# Reading a nanobody interface on an NlpC/P60 domain

The target is an NlpC/P60 domain-containing protein from Pseudoclavibacter endophyticus, and the binder is a 121-residue nanobody.

Target sequence: MMGGGAGWACDEFTQAVYAQAGISLPRGVSAQAAGGTQTSNPQVGDLVVFSGHIGIYAGGNMMWDNPGYASSYVGWQNVYRSMDVIPGGYYFVTYR

Starting design: QVQLVETGGGLVQPGGSLRLSCAASGFTFSIALMGWARQVPGKGLEWVSYIDSSGRTDYQDSVKGRFTISRDNAKSTVYLQMNSLKPEDTAVYYCATLTLDSVTLNLSPSWGQGTQVTVSS

Computed backbone of the complex, before any changes:
């Protein structure tokens, strides 16, 4: 879970995006990850899974996510950021 | 073609209110993730608020309690009600969407032309 106020968590952002494709993701990073298939060859739009955080792969080293706790946001640029800003490793899950 | 057209900006004194509207076309509005961002003078773009297809909302901390995002799916329109405006809210406000194609799963951001909001005495 990426963070903290009364607003959206990281898994709610992925829910909102995937609902547009008719895919009803469950709440929870682990639940969303378990519902798909892990892949070493991700495509844009697949989920990128971290310990306690989840986002949407945007190609290269980038993702779309809700950072949840950044005190300063810069438009849609704040939800498009490097996967390296989340410490630890990550892996990809596809719902294709 | 995705089109987003913002209206409702203007000059207002501190403490005042404005309501922004965004007329949307070229995509299925009722399922879309909609939002507002702003370009503050001398700074980059920053997000302001989101609303999803189920009506869930999120807000930048500096506007919580003062701004309210809403949507009217019948009119394909998203709104931003801005109350208790402060000089630091002065910005060009952009309507935005981030859509996911149901077949390809490609993400596509889109922006409107923007509407100027100026909060000054």
């Amino acid at each position: 879970m990426m963070g903290g106020g009364a607003g959206w968590a990281c898994d709610e952002f992925t829910q909102a995006v995937y609902a547009q494709a008719g895919i009803s993701l469950p709440r929870g990073v682990s639940a969303q990850a378990a519902g798909g298939t892990q892949t070493s060859n991700p495509q844009v739009g697949d989920l990128v899974v971290f310990s306690g955080h989840i986002g949407i792969y945007a190609g290269g080293n980038m993702m779309w996510d809700n950072p949840g706790y950044a005190s300063s946001y810069v438009g849609w640029q704040n939800v498009y950021r490097s996967m390296d800003v989340i410490p630890g490793g990550y892996y990809f899950v596809t719902y294709r | 073609q995705v089109q987003l057209v913002e209206t409702g900006g203007g000059l207002v004194q501190p403490g005042g209110s404005l309501r922004l509207s965004c007329a949307a076309s070229g995509f299925t509005f009722s399922i879309a993730l909609m939002g507002w961002a702003r370009q503050v003078p001398g700074k980059g773009l920053e997000w302001v608020s989101y609303i999803d297809s189920s009506g869930r909302t999120d807000y930048q901390d500096s506007v919580k309690g003062r701004f309210t995002i809403s949507r009217d799916n019948a009119k394909s329109t998203v709104y931003l009600q801005m109350n208790s405006l402060k000089p630091e809210d002065t910005a060009v406000y952009y309507c935005a969407t981030l859509t996911l194609d149901s077949v390809t799963l490609n993400l596509s951001p889109s922006w409107g032309q923007g509407t100027q909001v100026t909060v000054s005495s």

Numbering runs sequentially along each chain, with no antibody scheme applied. Nothing here has been measured: the structures and all effects on binding are computed.

The starting design sets its CDR2 around target W8. Binder Y50, D52, R56 and D58 all lie against that tryptophan, the T57 backbone hydrogen-bonds to it, and R56 also forms a salt bridge with target E12. L33 in CDR1 touches W8 too, and both it and L98 in CDR3 make backbone hydrogen bonds to target Q20. Further along CDR3, L100 rests on the target helix at V17, Y18 and A21, L105 leans on target R96, and L98, L107 and P109 gather around target W64.

Each step mutates the working design, meaning the best one so far.

## Step 1: D52W

Relative to the starting design, D52W weakens the predicted interaction. The CDR2 aspartate fits against target W8 and A16, whereas the tryptophan variant cannot be placed reliably. A large indole may be a poor substitute for a short, charged side chain here, and D52 stays.

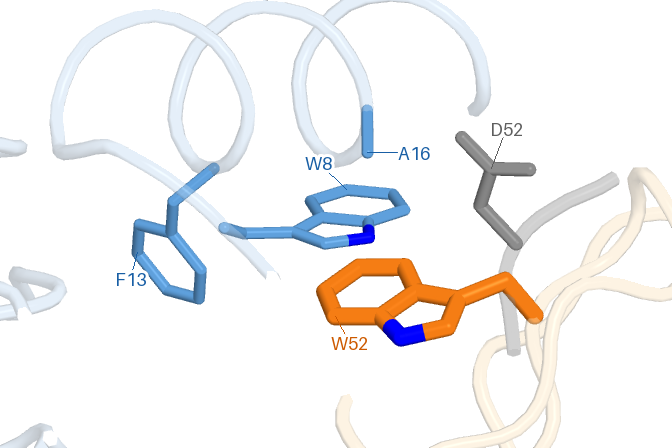
D52W, with the old side chain in gray, the new one in orange, and target W8, F13 and A16 in blue. The close-ups each come from a single predicted structure, whose polar contacts are dashed; some don't hold up in repeat predictions, and the text doesn't count them.

## Step 2: D52F

For the D52F variant, predicted affinity declines. The smaller ring also leaves the binding mode uncertain, so having target W8 nearby is apparently not enough to make this an aromatic site. Either the added bulk or the lost carboxylate could be responsible.

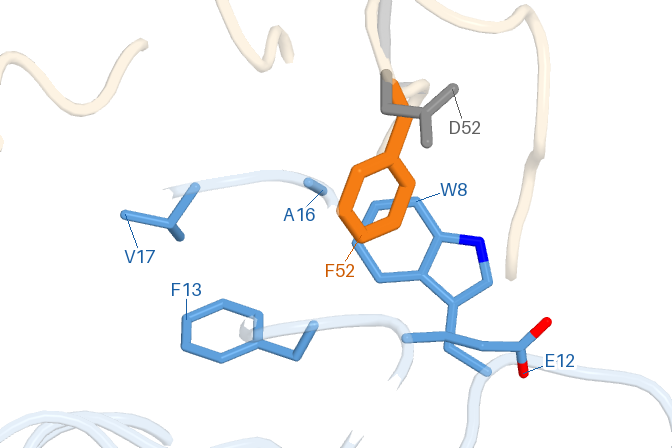
D52F laid onto the earlier design's pose, beside target W8, E12, F13, A16 and V17.

## Step 3: L105D

Comparing L105D with the working design, the advantage in modelled binding goes to the working design. This CDR3 leucine lies against target R96. An aspartate could in principle pair with that arginine, but no dependable pose emerges, which suggests that leucine's nonpolar surface is worth more than the charge.

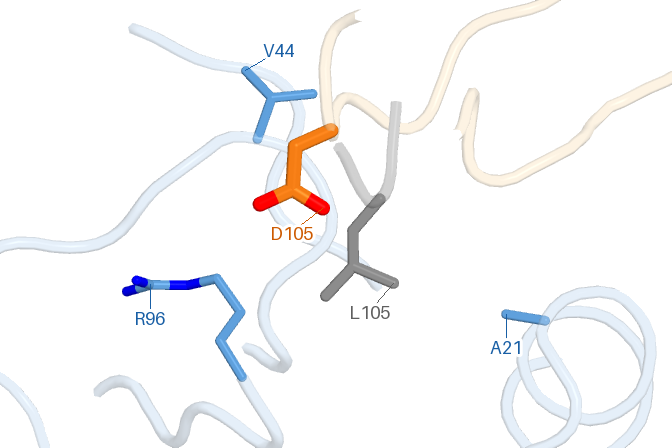
L105D with target A21, V44 and R96.

## Step 4: L33Y

The L33Y variant's predicted binding falls short of the working design's. Binder L33 touches target W8 while its backbone bonds to target Q20. With tyrosine there is no trustworthy arrangement to inspect, though a long, rigid ring with a polar tip may fit badly so close to the target helix.

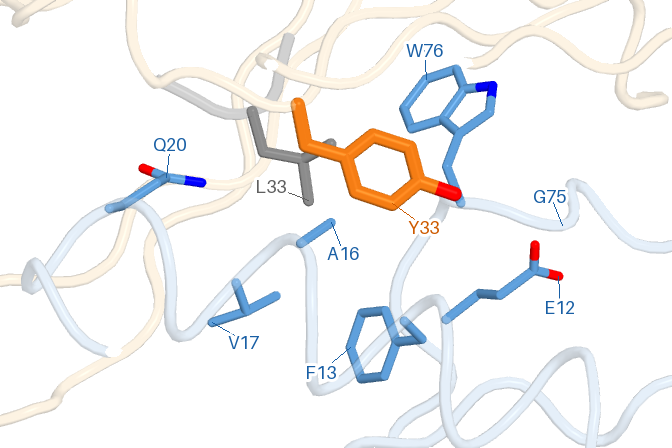
L33Y among target F13, A16, V17, Q20 and W76.

## Step 5: S102N

S102N makes the predicted interaction neither stronger nor weaker than the working design's. Serine and asparagine both rest on target A21 from this CDR3 position. One small polar residue seems to serve about as well as the other, and the serine is retained.

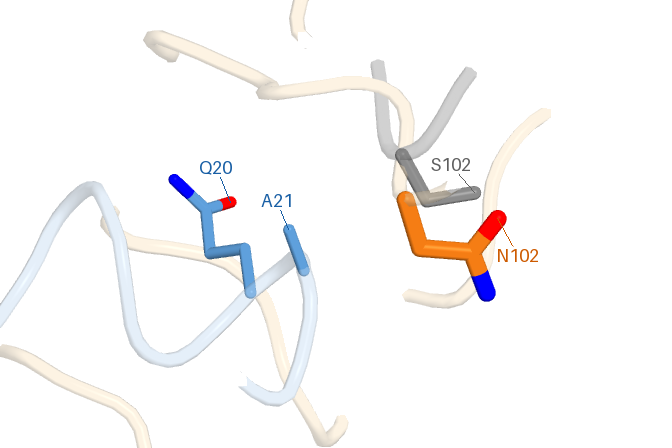
S102N next to target Q20 and A21.

## Step 6: L107F

With L107F, the computed affinity improves. Where the CDR3 leucine meets only target W64, phenylalanine reaches V17, V44 and I56 as well, probably filling a hydrophobic recess that leucine leaves partly empty.

The pose shifts too, bringing binder L33 against target A16, framework W47 against target W64, and binder L98 against target F13. Some of the benefit may come from this reseating. L107F enters the working design.

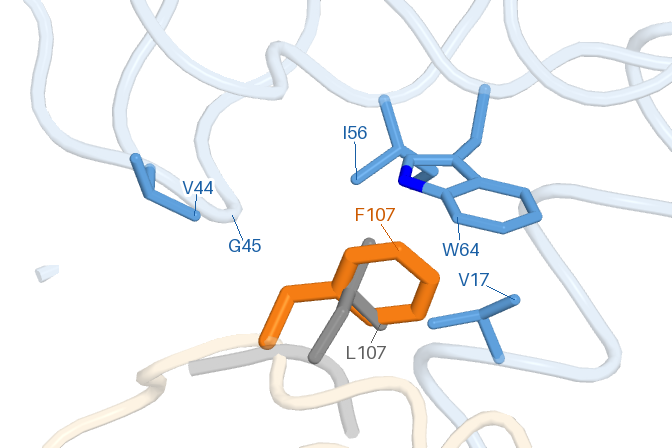
L107F with target V17, V44, G45, I56 and W64.

## Step 7: T99L

Between T99L and the working design, predicted binding favors the variant. Threonine and leucine alike only graze target Q20, so this CDR3 residue's own contacts do not explain the gain. Binder L33 now settles against Q20, hinting at an indirect effect on how the loops sit. T99L is carried forward alongside L107F.

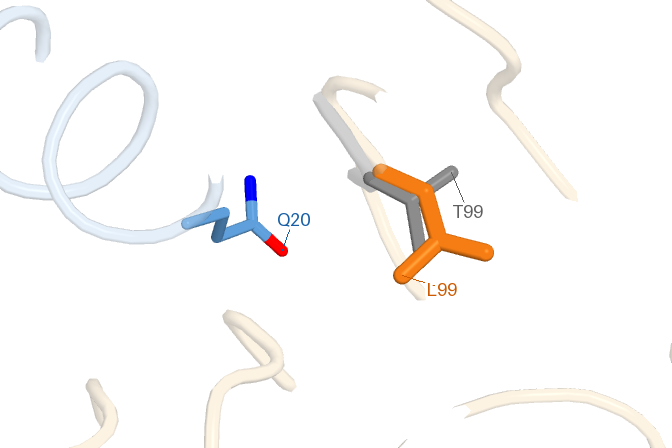
T99L beside target Q20.

## Step 8: D52V

The D52V variant is predicted to bind far less well than the working design. Aspartate sits against target W8, but valine merely brushes W8 and A16, and binder R56 loses its hydrogen bond to the target E12 backbone. Valine is small, so bulk cannot account for all the losses at position 52. More likely the polar aspartate helps organize CDR2.

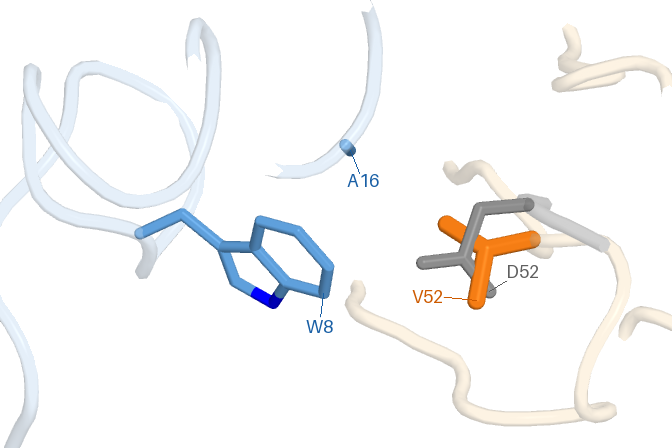
D52V with target W8 and A16.

## Step 9: L98S

Relative to the working design, L98S makes the modelled interaction much weaker. Binder L98 lies against two target aromatics, F13 and W64, with its backbone bonded to target Q20. The serine variant finds no convincing pose, plausibly because a small hydroxyl side chain cannot cover those rings.

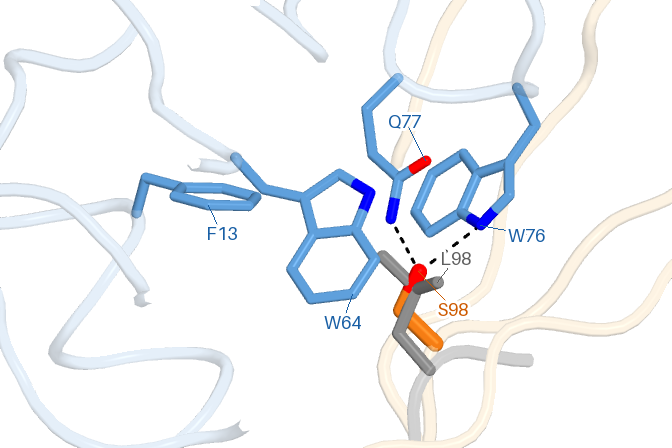
L98S with target F13, W64, W76 and Q77.

## Step 10: L33D

For L33D, predicted affinity drops sharply. By now binder L33 contacts target W8, A16, V17 and Q20, and with aspartate the complex is no longer well defined. Putting a carboxylate on this largely nonpolar patch would presumably strip away its water without supplying a counter-charge.

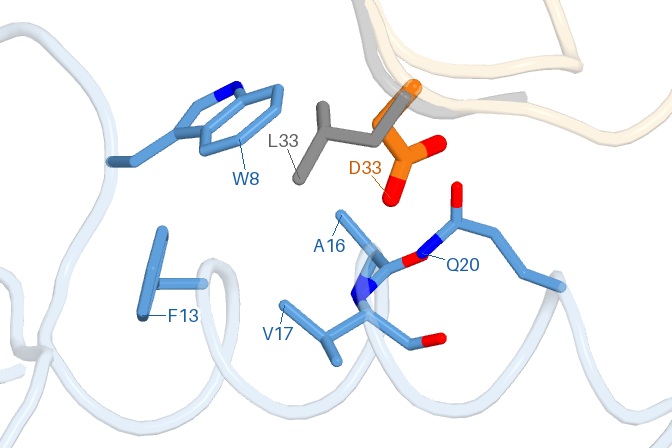
L33D laid onto the earlier design's pose, with target W8, F13, A16, V17 and Q20.

## Step 11: T57R

T57R against the working design is roughly a tie in predicted binding. The threonine in CDR2 makes a backbone hydrogen bond to target W8, while the arginine has only a glancing contact there. Losing that bond carries no evident cost, and the contacts do not show why. T57 stays.

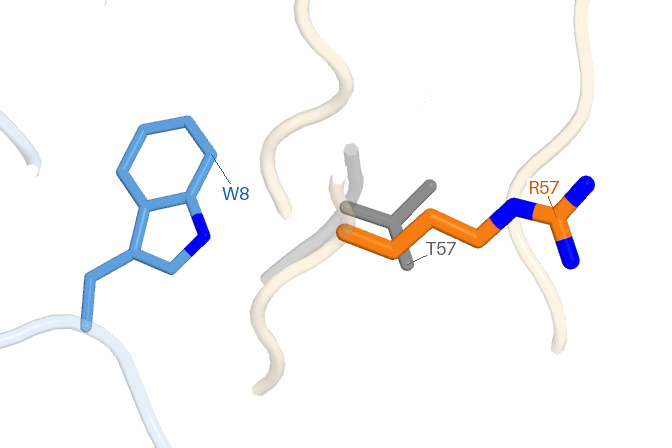
T57R beside target W8.

## Step 12: L100M

The L100M variant's computed binding parallels that of the working design. Methionine preserves the CDR3 leucine's contacts with target V17, Y18 and A21 and extends to G45. Meanwhile binder L33 stops packing against target Q20, and binder R56 loses its bond to the target E12 backbone. Gains and losses may cancel, and leucine is kept.

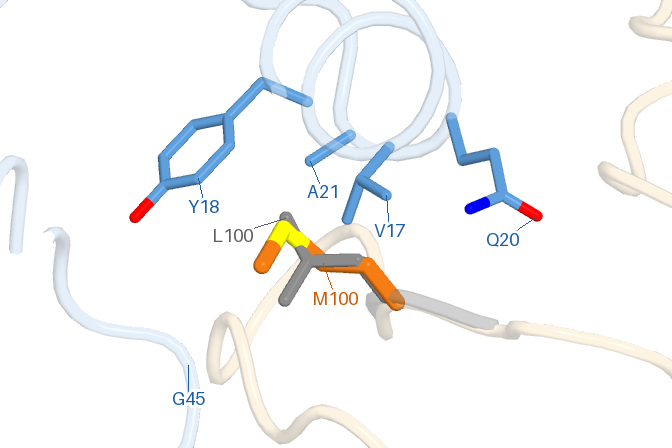
L100M with target V17, Y18, Q20, A21 and G45.

## Step 13: L100V

Compared with the working design, L100V greatly weakens the predicted interaction. Valine touches target Q20 and A21 but no longer reaches V17 or Y18. The losses spread, as binder L33 gives up packing on target V17 and Q20, and binder L98 leaves target F13. Since methionine is tolerated, this position seems to need reach as well as hydrophobicity.

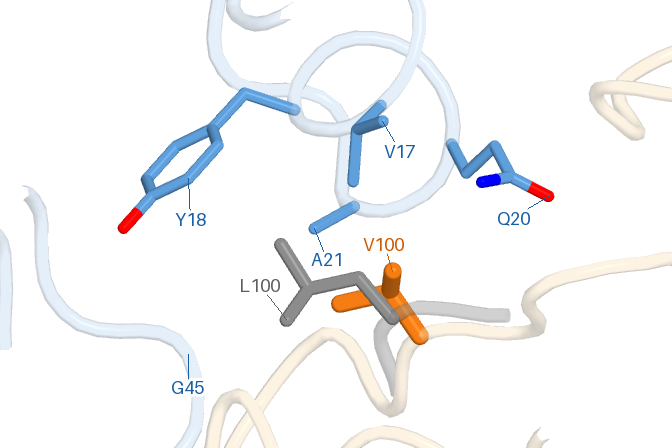
L100V with target V17, Y18, Q20, A21 and G45.

## Step 14: Y59L+P109V

For the Y59L+P109V variant, the expected affinity rises. Position 59 in CDR2 has no consistent contact with the target before or after, and valine at 109 in CDR3 meets target W64 as proline does. Elsewhere, packing is actually lost between binder L33 and target Q20, and between binder L98 and target W64.

The contacts therefore leave the gain unexplained. Removing a proline could relax the end of CDR3, but neither mutation is tested alone, so neither can take the credit. Both are carried forward.

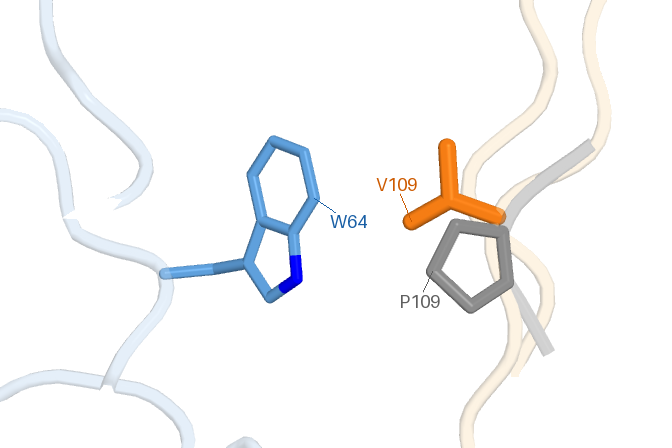
P109V beside target W64.

## Step 15: N106L

Setting N106L against the working design gives the variant the advantage in predicted binding. The asparagine hardly reaches target R96, whereas leucine lies against Q43 and V44 in a target loop.

Its CDR3 neighbors change partners as well. The backbones of binder T104 and L105 transfer their hydrogen bonds from target R96 to Q43, and binder F107 gains a main-chain to main-chain bond with target V44, although binder L100 lets go of target A21. The leucine plausibly anchors this stretch where its backbone can pair with the target loop. N106L joins the working design.

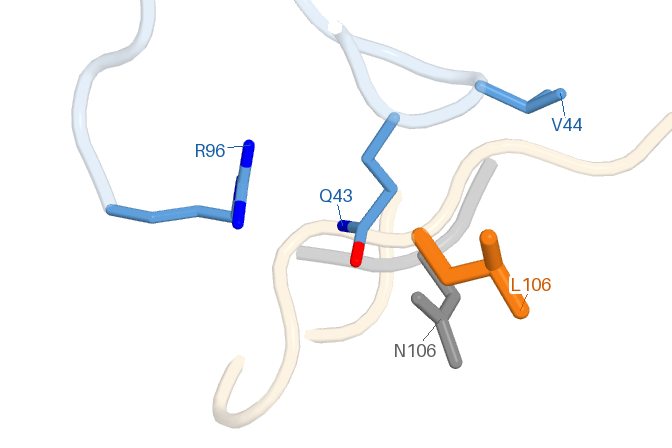
N106L with target Q43, V44 and R96.

## Step 16: L33P

The L33P variant's modelled binding falls far below the working design's. Binder L33 covers target W8, A16 and V17 and retains its backbone bond to Q20, but the proline variant has no reliable placement. Proline has less reach, lacks an amide hydrogen and constrains the backbone, any of which could matter. Taken with tyrosine and aspartate, it points to a site closely matched to leucine.

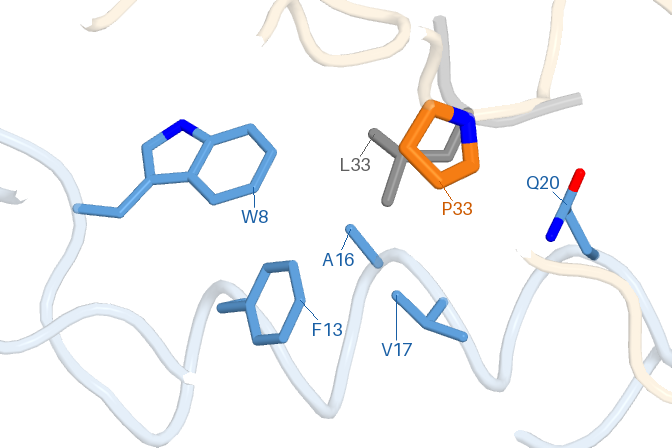
L33P with target W8, F13, A16, V17 and Q20.

## Step 17: S102F+L105D

Relative to the working design, S102F+L105D makes the predicted interaction far weaker. Binder F102 expands from serine's contact with target A21 to Y18, I23 and R96, and binder D105 forms a salt bridge with R96. Binder L98 and L100 also pick up target V17 and A21, respectively.

Against that, the packing of L105 on target I23, Y95 and R96 disappears, as do the backbone bonds from binder 104 and 105 to target Q43. Binder L33 loses target V17 and its bond to Q20. L105D is suspect because it is unfavorable alone in step 3, but that is an earlier design, and the share due to S102F is unknown. Neither is kept.

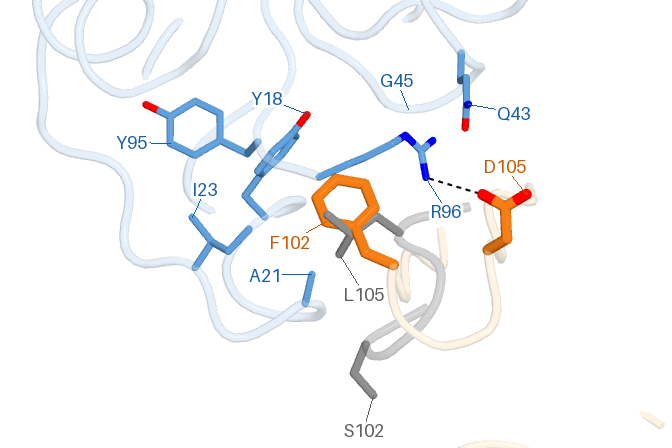
S102F+L105D, with the old binder laid onto the new pose, near target Y18, A21, I23, Q43, Y95 and R96.

## Step 18: L100T

With L100T, computed affinity declines steeply. Binder L100 rests on target V17 and Y18, and the threonine variant cannot be positioned with any certainty. Threonine shares valine's short, beta-branched shape and adds a hydroxyl, so the result supports the idea that this helix surface needs a longer nonpolar partner.

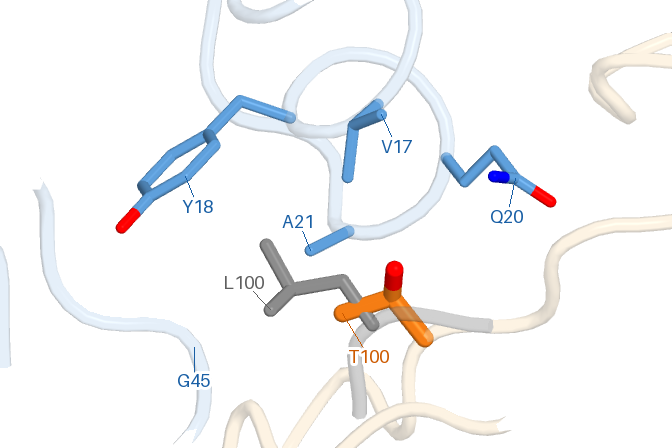
L100T with target V17, Y18, Q20, A21 and G45.

## Step 19: V109H

Between V109H and the working design, predicted binding favors the working design by a wide margin. Histidine still touches target W64, but the backbones of binder T104 and L105 revert from target Q43 to R96. Binder L100 regains target A21, and binder T57 loses its bond to target W8. The larger, more polar ring appears to undo part of the CDR3 arrangement reached in step 15, and V109 stays.

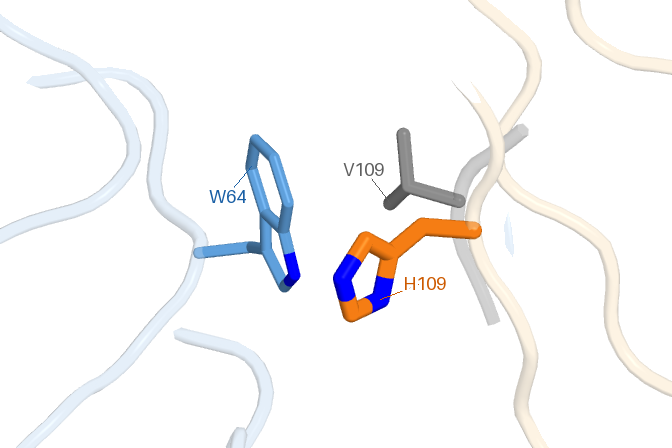
V109H beside target W64.

## The final design

The best design overall is the one from step 15, carrying Y59L+T99L+N106L+L107F+P109V. It is predicted to bind far better than the starting design, and its interface is modelled with confidence.

Final sequence: QVQLVETGGGLVQPGGSLRLSCAASGFTFSIALMGWARQVPGKGLEWVSYIDSSGRTDLQDSVKGRFTISRDNAKSTVYLQMNSLKPEDTAVYYCATLLLDSVTLLFSVSWGQGTQVTVSS

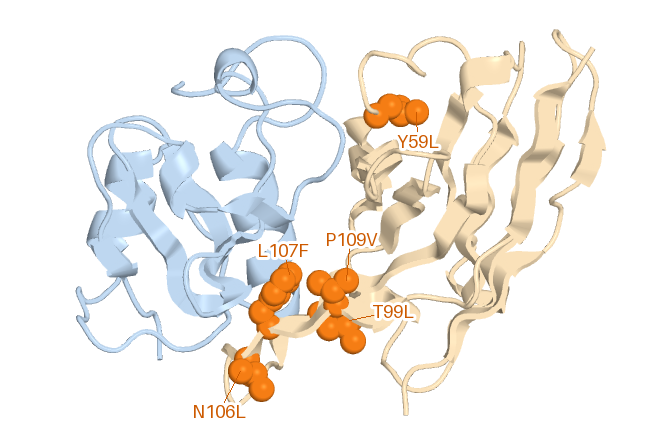
The whole final complex, with the target in pale blue, the binder in pale orange, and side chains that differ from the start as orange spheres.

## What this target wants from a binder

The predictions favor a hydrophobic CDR3 whose backbone can bond to target Q43 and V44. Binder position 107 does well with phenylalanine among target V17, V44, I56 and W64, and 106 with leucine against Q43 and V44. Leucine also suits binder 105, over target I23, Y95 and R96. Leucine at binder 99 helps for less obvious reasons, and valine at 109 is supported only in combination with Y59L.

Along the target helix, the preference is for leucines at binder 33 and 98, each with a backbone bond to target Q20, and for a long nonpolar side chain, leucine or methionine, at binder 100. Around target W8, the models favor keeping binder D52, in a CDR2 where R56 pairs with target E12. Binder 57 tolerates arginine and 102 tolerates asparagine, without predicted benefit.

The changes to avoid in the binder are hydrophobic replacements at 52; tyrosine, aspartate or proline at 33; serine at 98; short beta-branched residues at 100; histidine at 109; and aspartate at 105, even with a target arginine within reach.